A glutamate in a strongly acidic helix, near a proline-rich loop, marked this site on the 8-oxo-dGTP diphosphatase of a Planctomycetales bacterium. The binder was a nanobody, numbered here sequentially. All structures and binding outcomes were computed, and none was measured.

Target: MSEPTRIGIAVVEHHGRFLVGRRGTDASLAGKAEFPGGKALPTESPAEAARRECEEETGLPVRIAAAYPTHVEAYEHDTVELHFFACELTQPSDDPCPEPLPPFRWVTRAELAELDFPSGNRHLLRFLTAATQIRQATDSPS

Starting nanobody: DVQLQESGGGLVQAGGSLRLSCAASGSLFDFYSVGWWRQAPGKEREFVARIFKSGNTYLADSVKGRFTISIDSAENTLALQMNRLKPEDTAVYYCFAFKGQIYWGQGTQVTVSS

Predicted structure:
């Protein structure tokens, strides 16, 4: 019986845009959209992993602002715990969207709704994009 | 003091192949990631490929299926294998390394003729 794999994921929102990348060519689900993140080291919490992986992958330092509900994905021979965290940039900037390292980029909430994420993200994405879907169906001009 | 040195650039006919290498003054595994950018005349510097020490790779859409990025851990070198080259691939290719900040190499010219 193996220990579950704990993944820390940074959901970084800045000026109404989200920091999103694309899964690598050698990873499972290659080409799908992803938030910054990765496996927690044995000595760190999933929140610490989310913070560390975000900086390493994107070049943008963040702090944890809140936790979203954890999602557990069960596979035949493994269990994966997806720990999502709302994150904020720690560096002061007049730049509304400081440039991350590729393949990460800033996307609008509307674009977020169109991206193809792995299924384990579906509940989070429904929450994050609900206002966009309601706005588009009933929207008044801003 | 990080120093990066590219090699392997040159002139090649369209459809041909080149292999670029980048040597670092220290271990490539001391960085979060290493990779390649390129700059064509009159254009902004463009991302090409990035590899993490875990082996995860990212490639720009314009080079997917044609280019491969790798690290030779025994030789401590970063490589970019470029196949089916097109004239649009003509650029100065820069090695980069990232740890808190970006370090750039001097660049090596790749020219693809028709």
């Amino acid at each position: 019986m193996s220990e579950p794999t704990r993944i820390g994921i940074a959901v970084v929102e800045h000026h109404g845009r989200f920091l999103v990348g694309r899964r690598g060519t050698d990873a499972s689900l290659a080409g799908k959209a992803e938030f910054p993140g990765g496996k927690a080291l044995p000595t760190e919490s999933p929140a610490e992993a989310a913070r560390r992986e975000c900086e390493e992958e994107t070049g943008l330092p963040v702090r944890i602002a809140a936790a979203y509900p954890t999602h557990v994905e069960a596979y035949e021979h493994d269990t994966v715990e997806l720990h999502f965290f709302a994150c904020e940039l720690t560096q002061p900037s007049d730049d509304p969207c400081p440039e991350p390292l590729p393949p990460f980029r800033w996307v609008t909430r509307a674009e977020l709704a169109e991206l193809d994420f792995p299924s384990g993200n579906r509940h989070l994405l429904r929450f994050l994009t609900a206002a966009t879907q309601i706005r588009q169906a009933t929207d008044s001009p801003s | 003091d990080v120093q990066l040195q590219e090699s392997g650039g040159g002139l090649v006919q369209a459809g041909g192949s080149l292999r670029l290498s980048c040597a670092a003054s220290g271990s490539l595994f001391d960085f979060y990631s290493v990779g390649w950018w390129r700059q064509a005349p009159g254009k902004e510097r463009e991302f090409v490929a990035r590899i993490f020490k875990s082996g995860n790779t990212y490639l720009a859409d314009s080079v997917k299926g044609r280019f491969t990025i790798s690290i030779d851990s025994a030789e401590n070198t970063l490589a970019l294998q470029m196949n089916r080259l097109k004239p649009e691939d003509t650029a100065v290719y820069y090695c980069f390394a990232f740890k808190g900040q970006i370090y750039w190499g001097q660049g090596t010219q790749v020219t693809v003729s028709s």

That glutamate was target E57. Each mutant was built on the template, the best design so far, initially the starting nanobody.

The first mutant was F52E/F98H/I102L. Binder F52 had rested against target E57, F98 against target E56, G59 and L101, and I102 against target L101. All told, the mutant was predicted to bind far more weakly. No reliable pose emerged, though a new carboxylate beside target E57 may have been repelled.

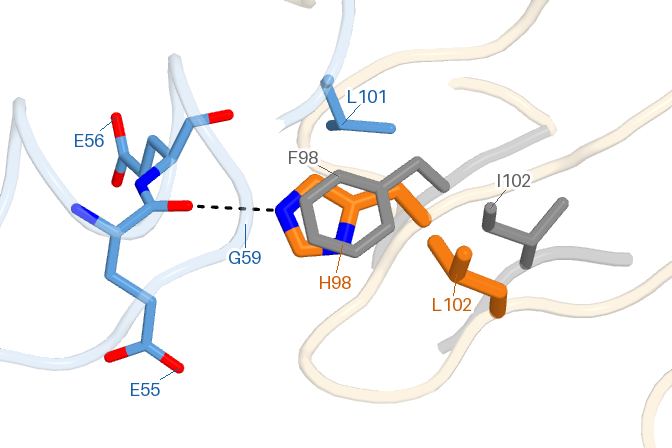
F98H and I102L near target E56, G59 and L101, with old side chains gray, new ones orange and target residues blue. Here and below, any dashes link polar atoms that lie close in one sampled model; the discussion ignores those that don't recur across predictions.

R50V replaced a CDR2 arginine that hydrogen-bonded to the backbone of target E56, E57 and P102 and lay against L101. Set against the template, its modelled binding was far inferior, with no dependable pose. This lone swap implicated R50 directly, presumably because valine lacks its reach and hydrogen-bond donors.

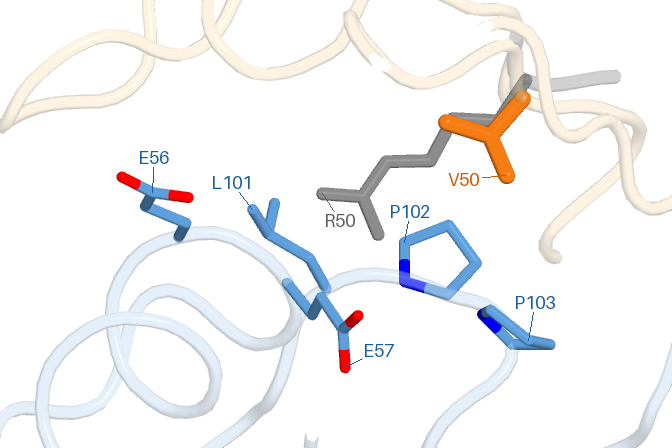
R50V near target E56, E57, L101 and P102.

Y32F/R50K/Y58H changed that arginine and two tyrosines. Binder Y32 had touched target E56, while Y58 met target R23, G24 and P103 and hydrogen-bonded to E34. The prediction was a much worse binder, without a settled pose. Lysine kept the charge but may not have matched arginine's spread of hydrogen bonds; the tyrosine swaps could also have contributed.

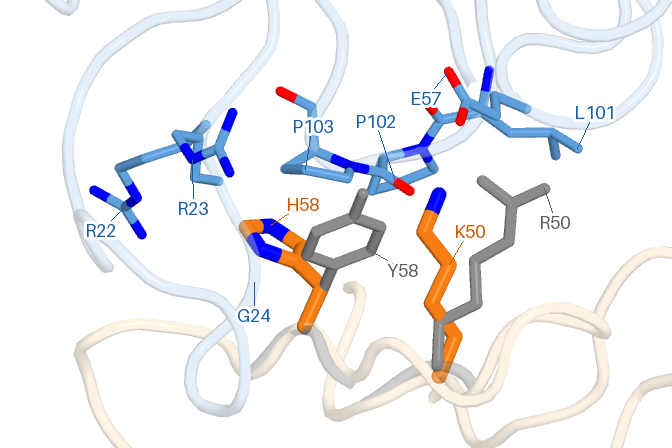
Y58H and R50K, overlaid on the template's pose, near target R23, E57 and P102.

Y32Q/R50S/Y58R altered the same contacts with the target's helix, strands and loops. The computed effect on binding was strongly unfavorable, and placement was uncertain. Serine was probably too short to replace R50, and two aromatic rings had gone too.

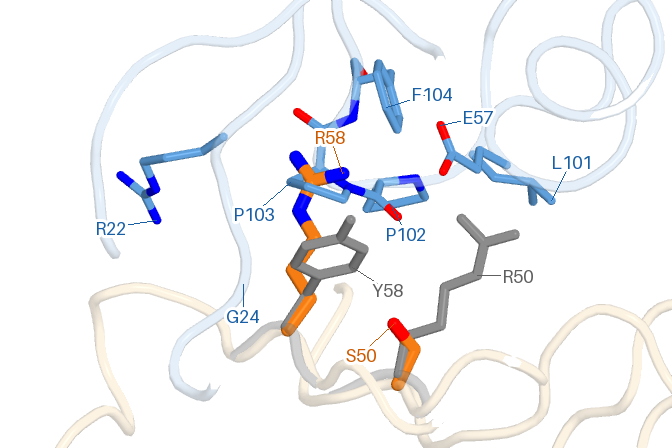
Y58R and R50S, overlaid on the template's pose, near target R22, E57 and P102.

In G55N/T57N/F98E, binder G55 had no lasting contact, T57 had hydrogen-bonded to target T25, and F98 had covered target G59 and L101. The mutant was predicted to engage far less strongly than the template. It found no trustworthy pose, perhaps because glutamate suited neither the target's leucine nor its nearby acids.

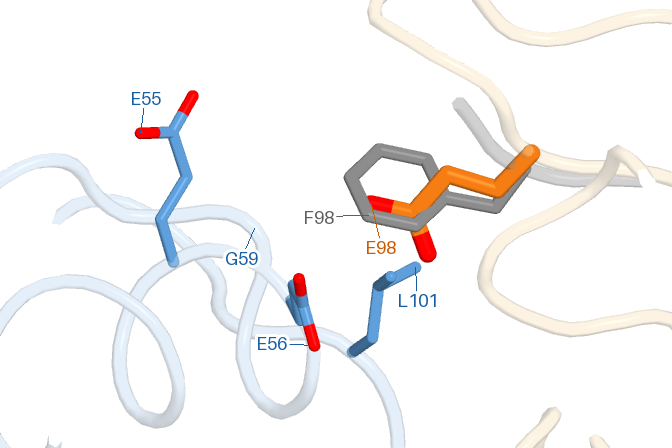
F98E, overlaid on the template's pose, near target E55, E56 and L101.

Y32F/R50L/G55Y changed the binder's tyrosine on target E56, its backbone-binding arginine and the free glycine. The computed verdict was heavily unfavorable, with the pose unresolved. Leucine could offer hydrophobic contact but no side-chain hydrogen bonds, a plausible cause.

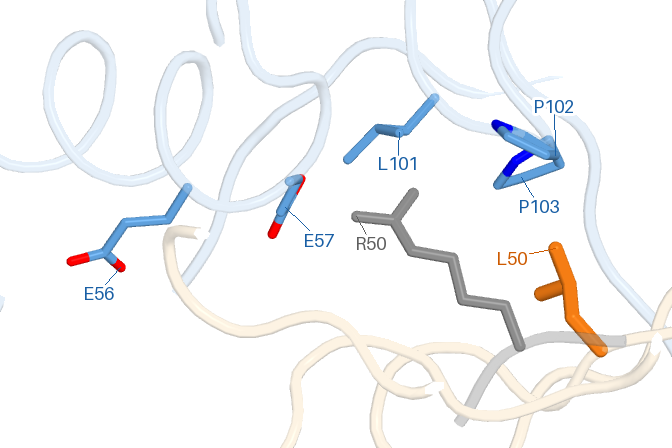
R50L near target E56, E57, L101 and P102.

Y32M/F52M/Y58M put methionine in place of rings touching target E56, E57 and P103, respectively. Overall, binding was predicted to be much weaker. No credible pose explained why, though flexible chains may have fitted less snugly.

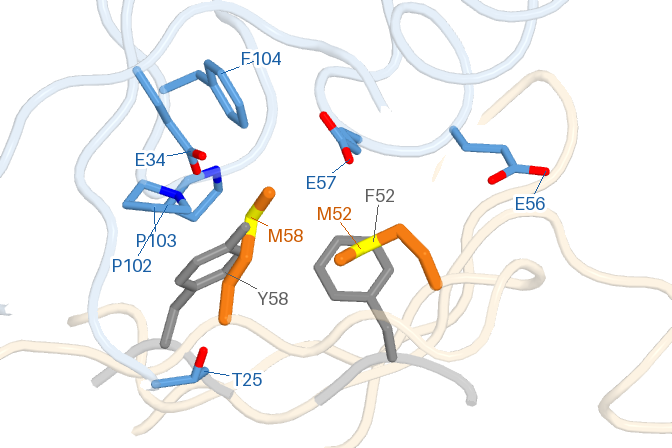
Y58M and F52M near target E34, E57 and P103.

G55N/Y58R/I102M changed the free glycine, the tyrosine bonded to target E34 and the isoleucine on target L101. Beside the template, its predicted binding was greatly inferior, and its position unclear. An arginine near target R22 and R23 may have been unwelcome.

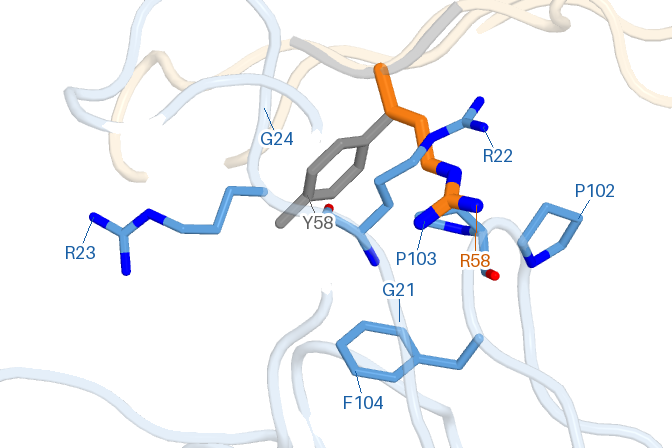
Y58R, overlaid on the template's pose, near target R22, R23 and P103.

Y32L/G55F/Y58H replaced the same glycine and the tyrosines on target E56 and P103. The model indicated a far worse binder and could not place it reliably. Histidine's smaller ring may have covered too little, but no swap was isolated.

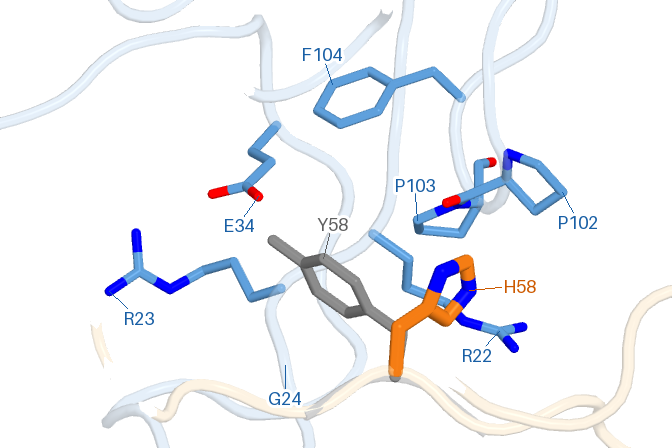
Y58H, overlaid on the template's pose, near target R23, E34 and P103.

R50S/F52L/L59I changed the backbone-binding arginine, the ring on target E57 and a leucine that grazed target R22 and T25. Its predicted effect was sharply unfavorable, leaving no firm pose. Losing R50 was probably sufficient, given R50V.

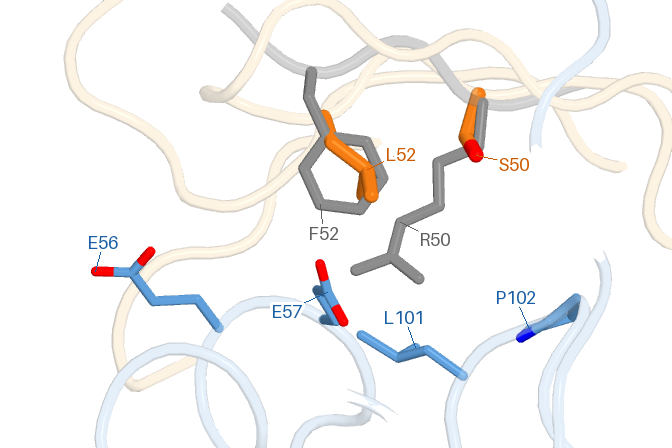
R50S and F52L, overlaid on the template's pose, near target E56, E57 and P102.

F52Y/T57I/F98Y added hydroxyls to the rings on target E57 and L101 and replaced the threonine bonded to target T25. Modelled engagement was far weaker than the template's. With the pose in doubt, the cause stayed unknown. None of the swaps so far was carried forward.

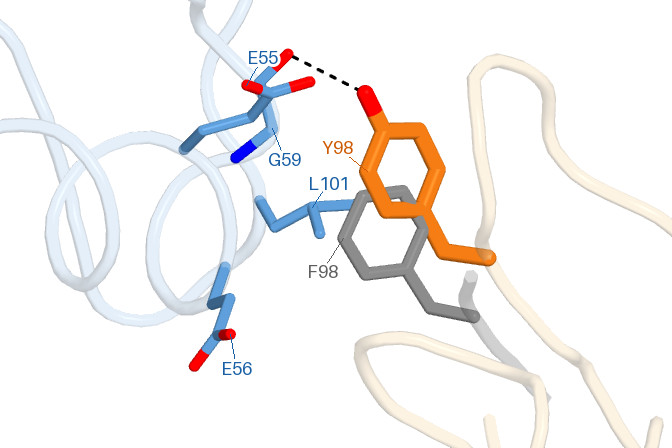
F98Y near target E56, G59 and L101.

In K53R/Y58W/I102K, binder K53 had lacked a steady partner, Y58 had bonded to target E34, and I102 had touched target L101. The predicted verdict was favorable, and this became the template. R53 formed a salt bridge with target E56. W58 hydrogen-bonded to the backbone of target R22 and spread over G24, E57, P103 and F104, while K102 still met target L101. The added charge pair and broader ring plausibly helped, though their shares were not separated.

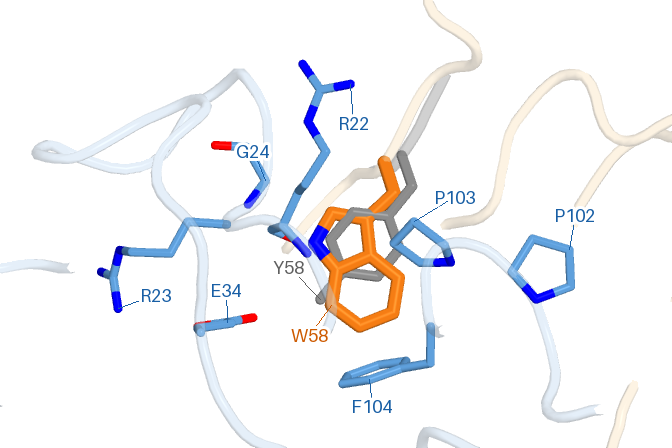
Y58W near target R22, E34, P103 and F104.

F52Q replaced only the ring resting on target E57. On balance, it was predicted to bind more strongly, and it was kept. Q52 retained that contact and added a hydrogen bond to the same glutamate, although binder T57 and L59 lost their contacts with target T25. An amide probably suited this carboxylate better than a nonpolar ring did.

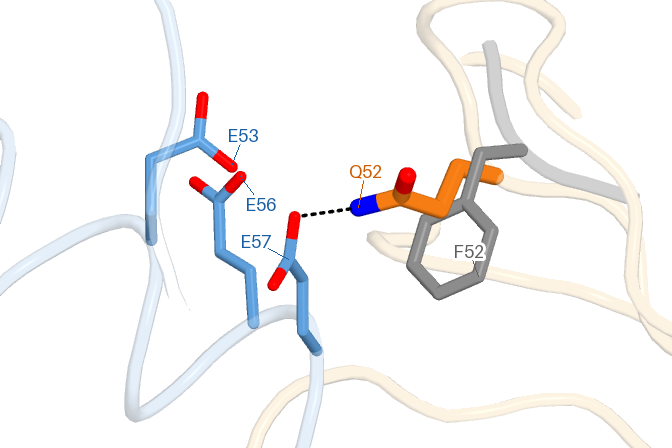
F52Q near target E53, E56 and E57.

F29S/Q52S/Q101K shortened that glutamine and changed two binder residues without steady target contacts. Against the template, its computed binding was superior, so all three swaps were adopted. S29 and K101 also lacked steady contacts, and S52 only brushed target E57. However, binder S54 now hydrogen-bonded to target E53, binder N56 to target E57, and binder Y32 reached target E55. The smaller serine may have let CDR2 settle against the helix, but it was not tested alone.

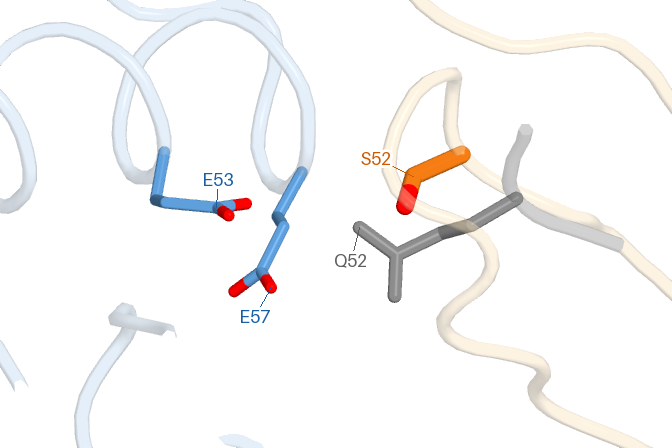
Q52S near target E53 and E57.

S54D/N56D/W58Y changed those two new hydrogen-bonding residues and the tryptophan, which by then bonded to target E34 and touched E57, P103 and F104. A much worse binder was predicted, and the template stood. D54 sat close to target E53 and E57, and D56 close to target E57, suggesting repulsion. Y58 kept only target P103 and F104.

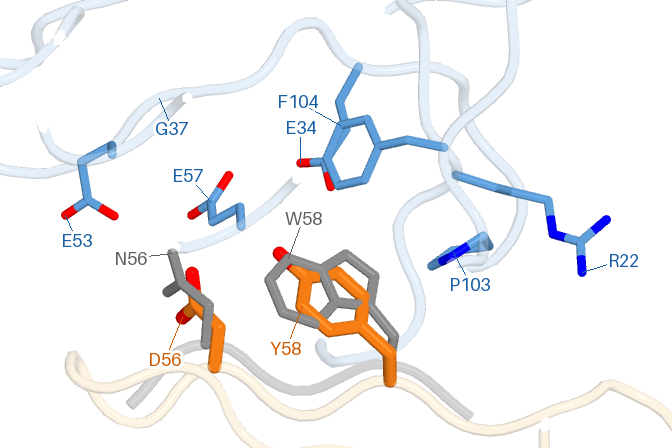
W58Y and N56D near target E34, E57, P103 and F104.

S54P/W58F/F98L replaced the serine bonded to target E53, the same tryptophan and the ring on target G59 and L101. Its computed effect was strongly unfavorable, and it was discarded. P54 lost the hydrogen bond, F58 held only target P103, L98 merely skimmed its neighbors, and binder F47 lost target P103. The interface had thinned in several places, which likely explained the drop.

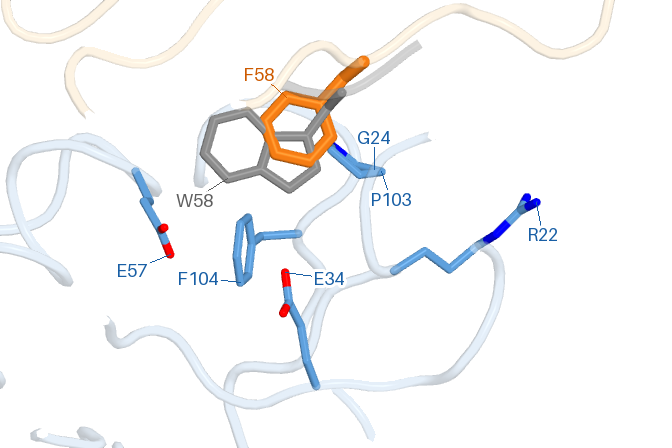
W58F near target E34, E57, P103 and F104.

The best design therefore carried F29S/F52S/K53R/Y58W/Q101K/I102K. It was predicted to bind far better than the start, and its interface was modelled with confidence.

Final nanobody: DVQLQESGGGLVQAGGSLRLSCAASGSLSDFYSVGWWRQAPGKEREFVARISRSGNTWLADSVKGRFTISIDSAENTLALQMNRLKPEDTAVYYCFAFKGKKYWGQGTQVTVSS

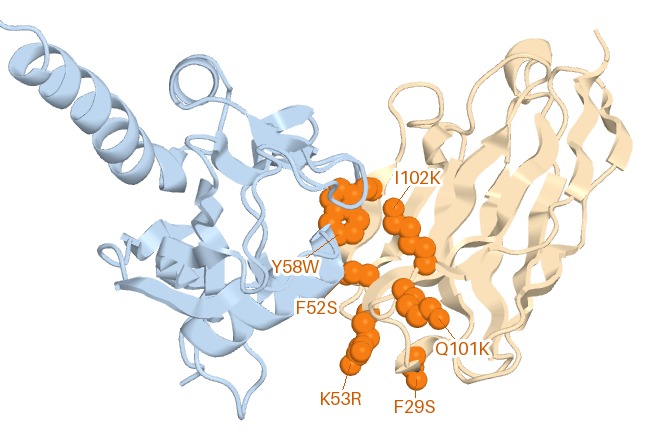
The final complex, with the target pale blue, the binder pale orange and side chains changed from the start as orange spheres.

The predictions favored a binder that offered hydrogen-bond donors and positive charge to the acidic helix, and aromatic rings to the proline-rich loop. Binder R50, bonded to the backbone of target E57 and P102, had the clearest support: every mutant replacing it fared far worse. At the helix, the preferred set was R53 for target E56, S54 for target E53 and N56 for target E57, with Y32 alongside and a neutral polar residue at binder position 52.

At the loop, the models favored a broad tryptophan at binder position 58, covering target P103 and F104, and phenylalanine at 98 against target L101, though both were only changed alongside other residues. Binder W37, F47 and F96 completed that surface, and binder D61 paired with target R22; these four were never varied. The predictions argued against replacing R50 and, less directly, against shrinking the rings at binder positions 58 and 98 or placing acids opposite the target's glutamates.